Researcher: The starting design is a 71-residue minibinder against [ribosomal protein bS18]-alanine N-acetyltransferase.

The target sequence is: MLQIAPLDWQPEIVVVEQQAHALAWSERLLQSCFGSGYKNWGAWVDQHLAAFLIVQEVLDEWTVMNIATAVRFQRQGVATQLIQHLQKQASQQQAIIWLEVRASNEAAIQLYLKCGFVERGKRARYYRNADDTREDAIVMSWQA

The binder sequence is: MPKRRKRILNYARDFFKQNPDEFLRVLPELRGSKEKIDAGDDDALDDLFYKFRRGGNKGLFEAFVKYAKSQ

The two are predicted to dock like this:
């Protein structure tokens, strides 16, 4: 059974991040997102951290800074459930959710569109690729 | 919704003006953006604010959050 709850720092976050992203954040960068100004969530299956969500809160604007799902739990709706949980929280606090996504990440874009996110613009050559080329970020937002 | 994002960007603009050397010390690669921001370029300000939020200076970001809440 999937359980979603606030996430405190734990080393397994690094493992999940490395499984989810070819260009994973460093442990130091991940750790820097635990503290004032952040609302972070985890999804657990049988006490295993299946996914996490890093959210930066500035007033009534919440920004998804990172979302990662461990490889064994991918493509099972876990990320969708984390986003829907965040949307419920944002609706209760009248917050708007912002995010950026790689233009090439079609699966994530479709997930966000199905969750009701709206494309708001692009940030040109925002993300670095492994081969040192760059790609645009699509900027999206959601509000209840 | 542009109104909400513009409000937070205006707080960032004011905070940047109050801490210009600290911002340039933390994010020296954004030195060229200052002229555009001073001229009122909201896209340049948004890009700077985004990079600031993702930068490694946790203390300065926490100071900004505290500043914005006090406005």
């Amino acid at each position: 059974m999937l359980q979603i709850a606030p996430l405190d720092w734990q080393p397994e976050i690094v493992v999940v991040e490395q499984q989810a992203h070819a260009l994973a954040w460093s442990e130091r960068l991940l750790q820097s997102c635990f503290g004032s100004g952040y609302k972070n969530w985890g999804a657990w299956v049988d006490q295993h951290l299946a996914a996490f969500l890093i959210v930066q809160e500035v007033l009534d604007e919440w920004t998804v800074m990172n979302i990662a799902t461990a490889v064994r739990f991918q493509r099972q709706g876990v990320a969708t459930q984390l986003i829907q949980h965040l949307q419920k929280q944002a609706s209760q606090q009248q917050a708007i959710i912002w995010l950026e996504v790689r233009a090439s990440n079609e699966a994530a874009i479709q997930l966000y569109l199905k969750c009701g996110f709206v494309e708001r613009g692009k940030r040109a050559r925002y993300y670095r690729n492994a081969d040192d080329t760059r790609e645009d970020a699509i900027v999206m937002s959601w509000q209840a | 919704m542009p109104k909400r994002r513009k409000r937070i960007l205006n707080y960032a603009r004011d905070f940047f003006k109050q801490n210009p050397d600290e911002f340039l010390r933390v994010l020296p690669e954004l030195r060229g953006s200052k002229e555009k921001i001073d001229a009122g370029d909201d896209d340049a300000l948004d890009d700077l604010f985004y990079k600031f939020r993702r930068g490694g200076n946790k203390g300065l970001f926490e100071a900004f959050v505290k500043y914005a809440k006090s406005q």

How does it sit?

Modeller: Every structure and outcome here comes from a model's prediction, and none from an experiment. The binder's helix 1 lies along the target's V58 to E61, with R4 and R7 forming salt bridges to target D60. Helix 4 reaches the target's Q56, T63, R123 and Y126, while helix 5 meets its F34, S36, Y38 and V58. This design is our first template, the one against which a mutant is judged.

Researcher: Binder Y11, in helix 1, rests against the target's L59. What does Y11N do?

Modeller: Predicted affinity falls sharply, and the mutant has no reliable pose. Asparagine is small and polar, so it probably cannot cover the exposed leucine as an aromatic ring does.

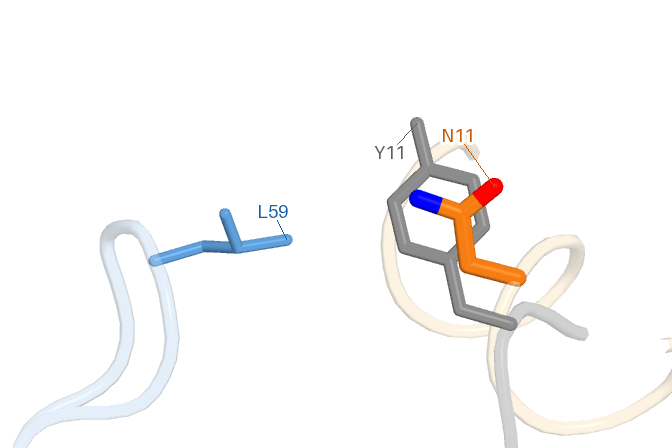
Y11N beside target L59, with the old side chain gray, the new one orange and target residues blue. These views use one predicted model apiece and draw its polar contacts as dashes; the text follows the consensus of the predictions, so the two can differ.

Researcher: Binder A68, in helix 5, only grazes that leucine. What about A68G?

Modeller: The calculation strongly disfavors it and cannot place the binder with confidence. With so little contact to lose, the likelier cause is glycine loosening the helix.

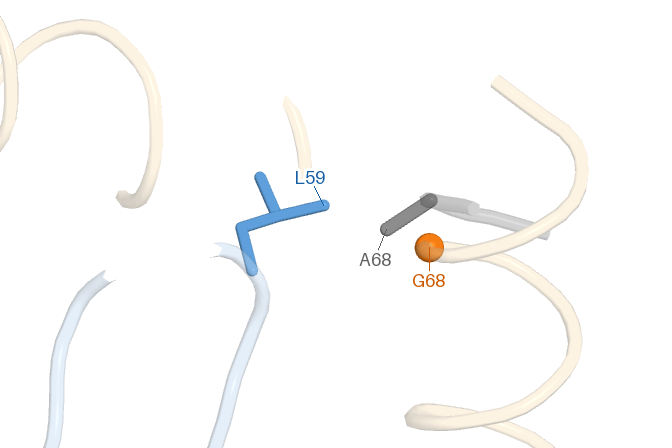
A68G near target L59.

Researcher: And A68N, replacing that lightly touching methyl with an amide?

Modeller: The modelled interaction gets much weaker, again without a dependable pose. Asparagine also suits helices less well than alanine, which could account for both results.

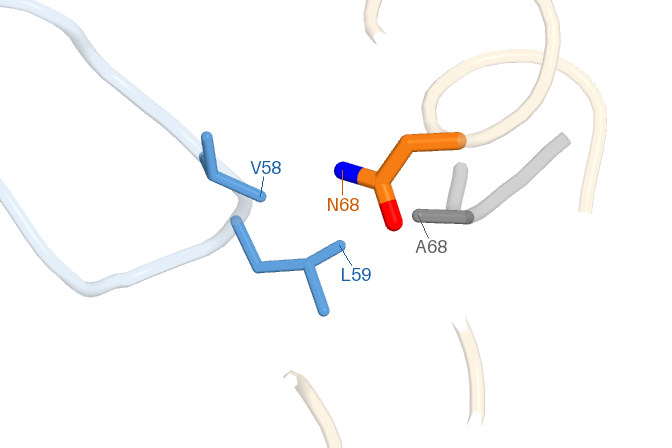
A68N with target V58 and L59.

Researcher: Binder G55, in the loop between helices 4 and 5, has no lasting contact with the target. How does G55P fare?

Modeller: Predicted affinity rises greatly, and this mutant becomes the template. Proline nestles against the target's W25, L29, C33 and M65, though binder R54 gives up its contact with M65. The ring probably fills a hydrophobic patch while stiffening the loop.

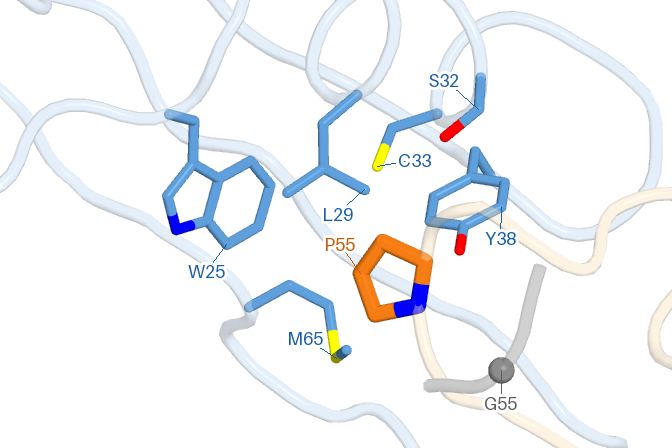
G55P with target W25, L29, S32, C33, Y38 and M65, the old binder overlaid on the new pose.

Researcher: Binder R53, in helix 4, now lies against target Q56, shares a backbone hydrogen bond with it, and forms a salt bridge with target E100 near the like-charged R123. What happens with R53H?

Modeller: It is disfavored by the calculation. Histidine hydrogen-bonds to Q56 and touches target M65, but the E100 salt bridge goes, as does the one between binder R4 and target D60. Either loss might contribute.

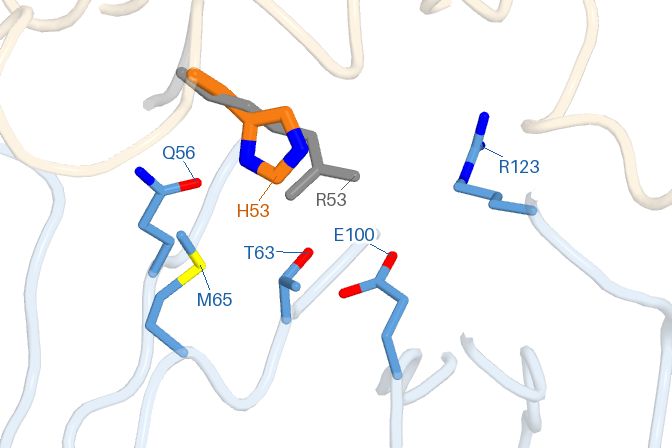
R53H among target Q56, T63, M65, E100 and R123.

Researcher: What if the same arginine, with its Q56 and E100 contacts, is shortened by R53S?

Modeller: Predicted affinity is about unchanged, so the template keeps arginine. Serine retains only the backbone hydrogen bond with Q56. The E100 salt bridge therefore looks dispensable, and its loss alone cannot explain the histidine result.

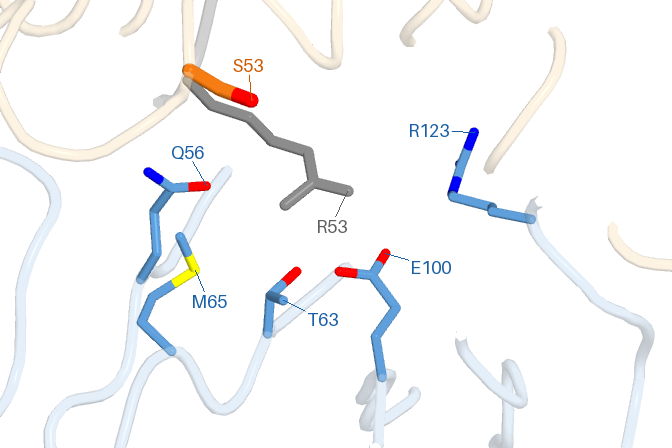
R53S among target Q56, T63, M65, E100 and R123.

Researcher: Back at binder Y11, which covers target L59, what does Y11K give?

Modeller: The modelled interaction gets weaker. Lysine still reaches L59, but a flexible chain with a charged tip is presumably a poorer partner for leucine than a broad ring.

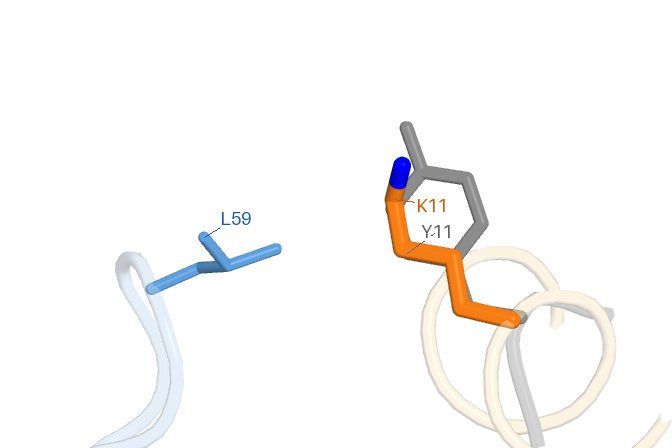
Y11K beside target L59.

Researcher: Binder A68 still just brushes target L59. How does A68G behave with P55 present?

Modeller: Predicted affinity falls, though less steeply than before. The binder keeps a pose, with glycine making no consistent contact. The proline may steady the complex enough to cushion a looser helix.

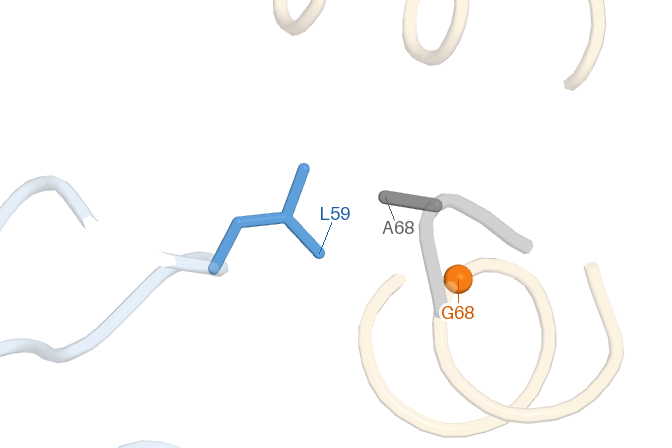
A68G near target L59 in the P55 template.

Researcher: Binder E62, in helix 5, leans on the target's S36. What about E62Q?

Modeller: The calculation has no real preference, and the template stays as it is. Glutamine keeps that contact and hydrogen-bonds to the backbone of S36. The similar shape seems to suffice, with no need for a charge.

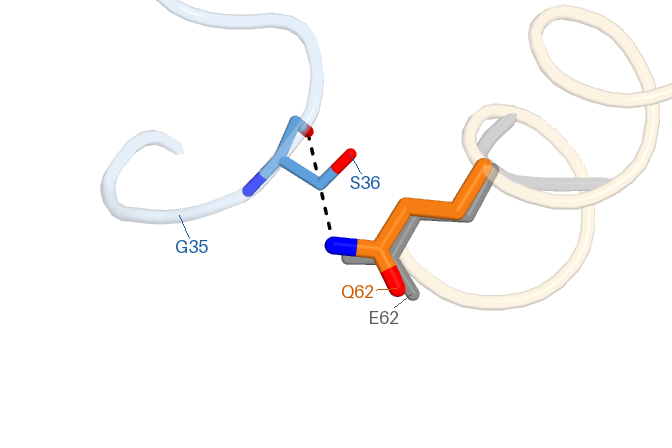
E62Q with target G35 and S36.

Researcher: Binder P55 sits against the target's W25, L29, C33 and M65. What does P55H do?

Modeller: It weakens the modelled interaction. Histidine holds none of those contacts, and binder G56 loses a backbone hydrogen bond with target S32. A larger, more polar ring apparently cannot settle into the patch, and it constrains the loop less.

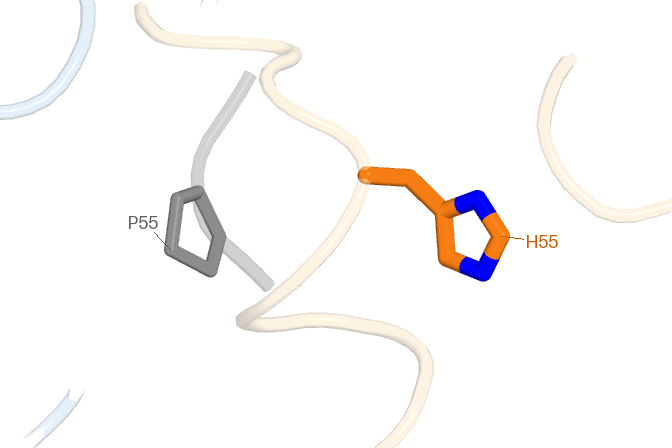
P55H, with the old binder overlaid on the new pose and no target residue near enough to show.

Researcher: Binder F61, in helix 5, touches the target's G37, Y38, Q56 and V58. How does F61T compare?

Modeller: Predicted affinity stays about level, and the template keeps phenylalanine. Threonine merely skims Q56, while binder V65 picks up target V58. That may compensate, but it is surprising to shed so much contact at so little cost.

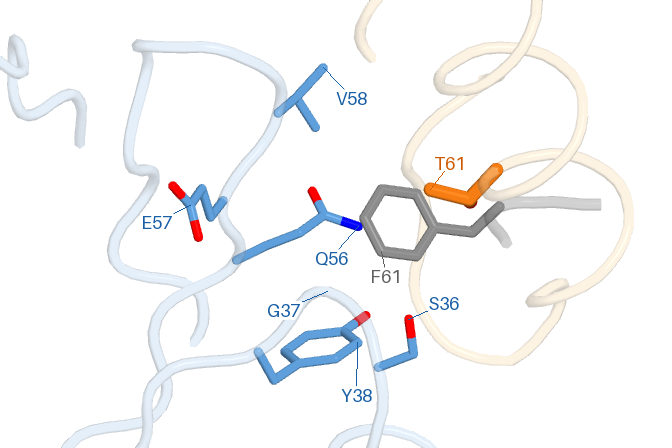
F61T with target S36, G37, Y38, Q56, E57 and V58.

Researcher: And F61M, in place of the ring touching those same target residues?

Modeller: This substitution is disfavored by the calculation. Methionine reaches only V58. Since threonine also gives up the ring's packing and is tolerated, the contacts do not really explain the difference.

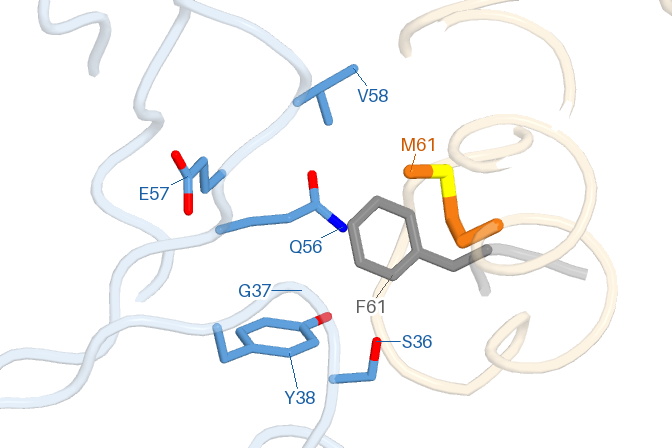
F61M with target S36, G37, Y38, Q56, E57 and V58.

Researcher: Binder I8, in helix 1, fits against the target's V58, L59 and E61. What follows from I8V?

Modeller: The modelled interaction gets stronger, and V8 joins P55 in the template. Valine touches only target E61, so added contact is not the explanation. Perhaps the smaller side chain lets the helix sit more comfortably.

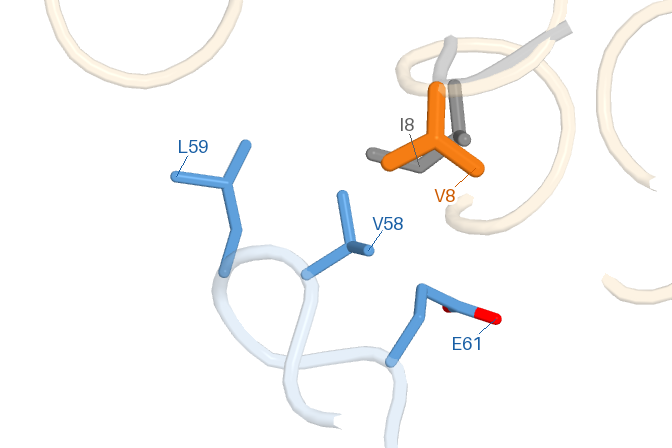
I8V with target V58, L59 and E61.

Researcher: Binder K58, in helix 5, hydrogen-bonds to the backbone of target F34. What about K58S?

Modeller: Predicted affinity falls. Serine loses the bond and makes only glancing contact with target S32. It is probably too short to reach the backbone carbonyl available to lysine's amine.

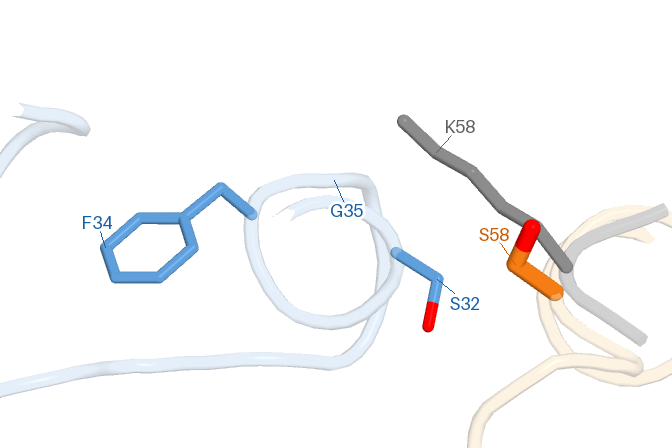
K58S with target S32, F34 and G35.

Researcher: In this template, binder R53 lies against target Q56 and hydrogen-bonds to both it and target T63. What does R53E do?

Modeller: The calculation disfavors it heavily. Glutamate keeps the backbone bond with Q56 and a hydrogen bond to T63, but brings negative charge close to target E100. Given that neutral serine is tolerated in the earlier template, repulsion is a likelier cause than the missing arginine.

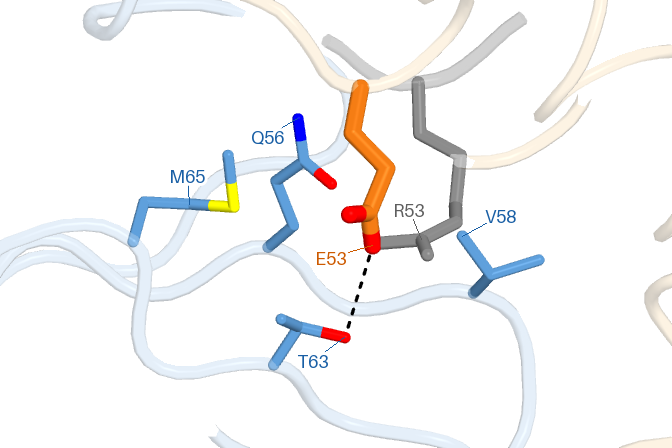
R53E with target Q56, V58, T63 and M65.

Researcher: Binder R5, in helix 1, forms a salt bridge with target E61 and lies against target W98. How does R5L fare?

Modeller: The modelled interaction weakens. Leucine still meets W98 and has a backbone hydrogen bond with E61, but it cannot pair with the carboxylate, which is the probable cost.

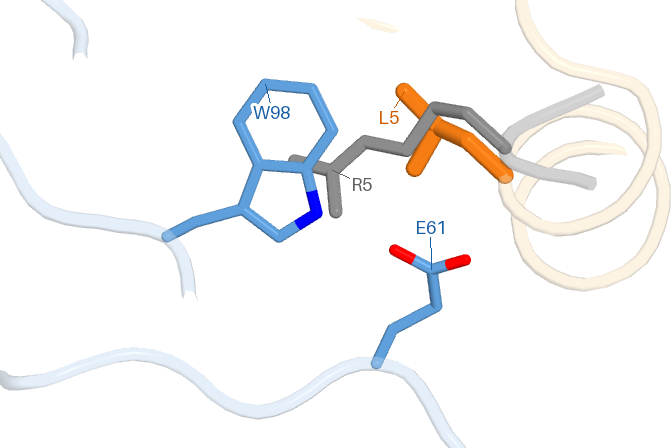
R5L with target E61 and W98.

Researcher: And R5M, putting a longer hydrophobic chain where arginine meets target E61 and W98?

Modeller: Predicted affinity falls here too. Methionine makes the same contacts as leucine and likewise lacks the salt bridge. Together they suggest that hydrophobic packing on the tryptophan does not replace the positive charge.

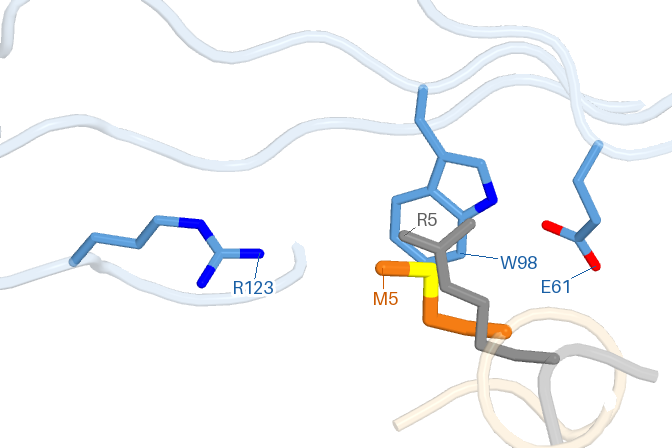
R5M with target E61, W98 and R123.

Researcher: Binder R4, in helix 1, forms salt bridges with the target's D60 and E61, touches its I96 and hydrogen-bonds to the backbone of its Q94. What about R4S?

Modeller: It is favored by the calculation, and S4 enters the template. Serine trades those interactions for a hydrogen bond and close contact with target E61, which binder R5 now also packs against. A small polar residue may ease crowding among the arginines, while R5 and R7 still supply positive charge.

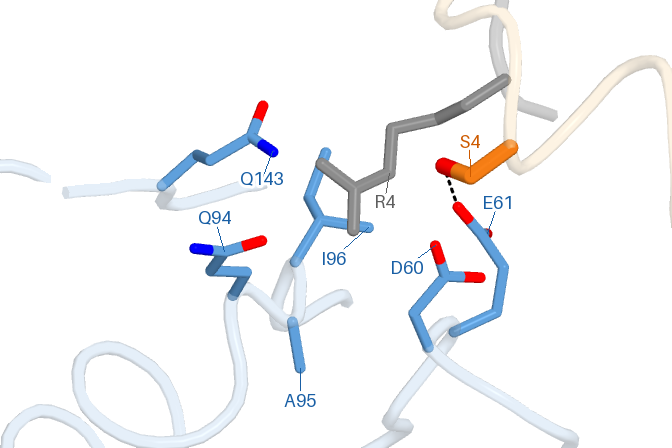
R4S with target D60, E61, Q94, A95, I96 and Q143.

Researcher: With S4 and V8 in place, binder P55 still lies against the target's W25, L29, C33 and M65. What does P55G do?

Modeller: The modelled interaction becomes far weaker. Glycine leaves the patch uncovered, and the binder also loses the hydrogen bonds from G56 to target S32 and from E62 to target S36, along with F49's contact on target V58. Proline thus seems to position its neighbours as well as making contacts itself.

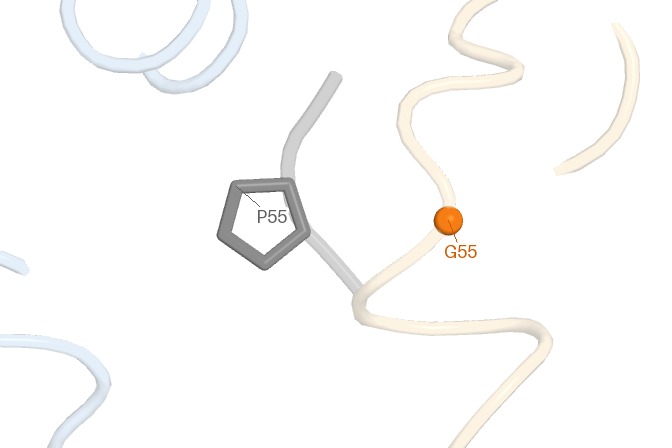
P55G, with the old binder overlaid on the new pose and no target residue near enough to show.

Researcher: Which design is best overall?

Modeller: The one carrying G55P, I8V and R4S. Its predicted affinity is far above that of the start, and its interface is modelled with confidence.

Its sequence is: MPKSRKRVLNYARDFFKQNPDEFLRVLPELRGSKEKIDAGDDDALDDLFYKFRRPGNKGLFEAFVKYAKSQ

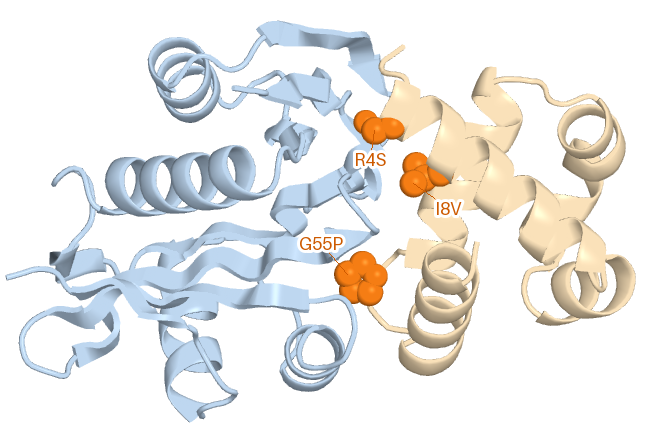
The whole final complex, with the target pale blue, the binder pale orange and the side chains that differ from the start as orange spheres.

Researcher: What does this target want from a binder?

Modeller: Above all, the predictions favor proline at binder position 55, set against the target's W25, L29, C33 and M65. Neither glycine nor histidine stands in for it.

Along helix 1, they favor tyrosine at 11 over target L59, and arginine at 5, where it can both pair with target E61 and lie on target W98. Smaller residues are preferred nearby, serine at 4 and valine at 8, so more contacts do not always mean higher predicted affinity. In helix 5, they favor lysine at 58 to reach the backbone of target F34, and alanine at 68, probably to support the helix.

There is some latitude at binder positions 53 (arginine or serine), 61 (phenylalanine or threonine) and 62 (glutamate or glutamine). The predictions argue against negative charge at 53, close to target E100, and also against histidine there, methionine at 61, asparagine or lysine at 11, leucine or methionine at 5, serine at 58, and glycine or asparagine at 68.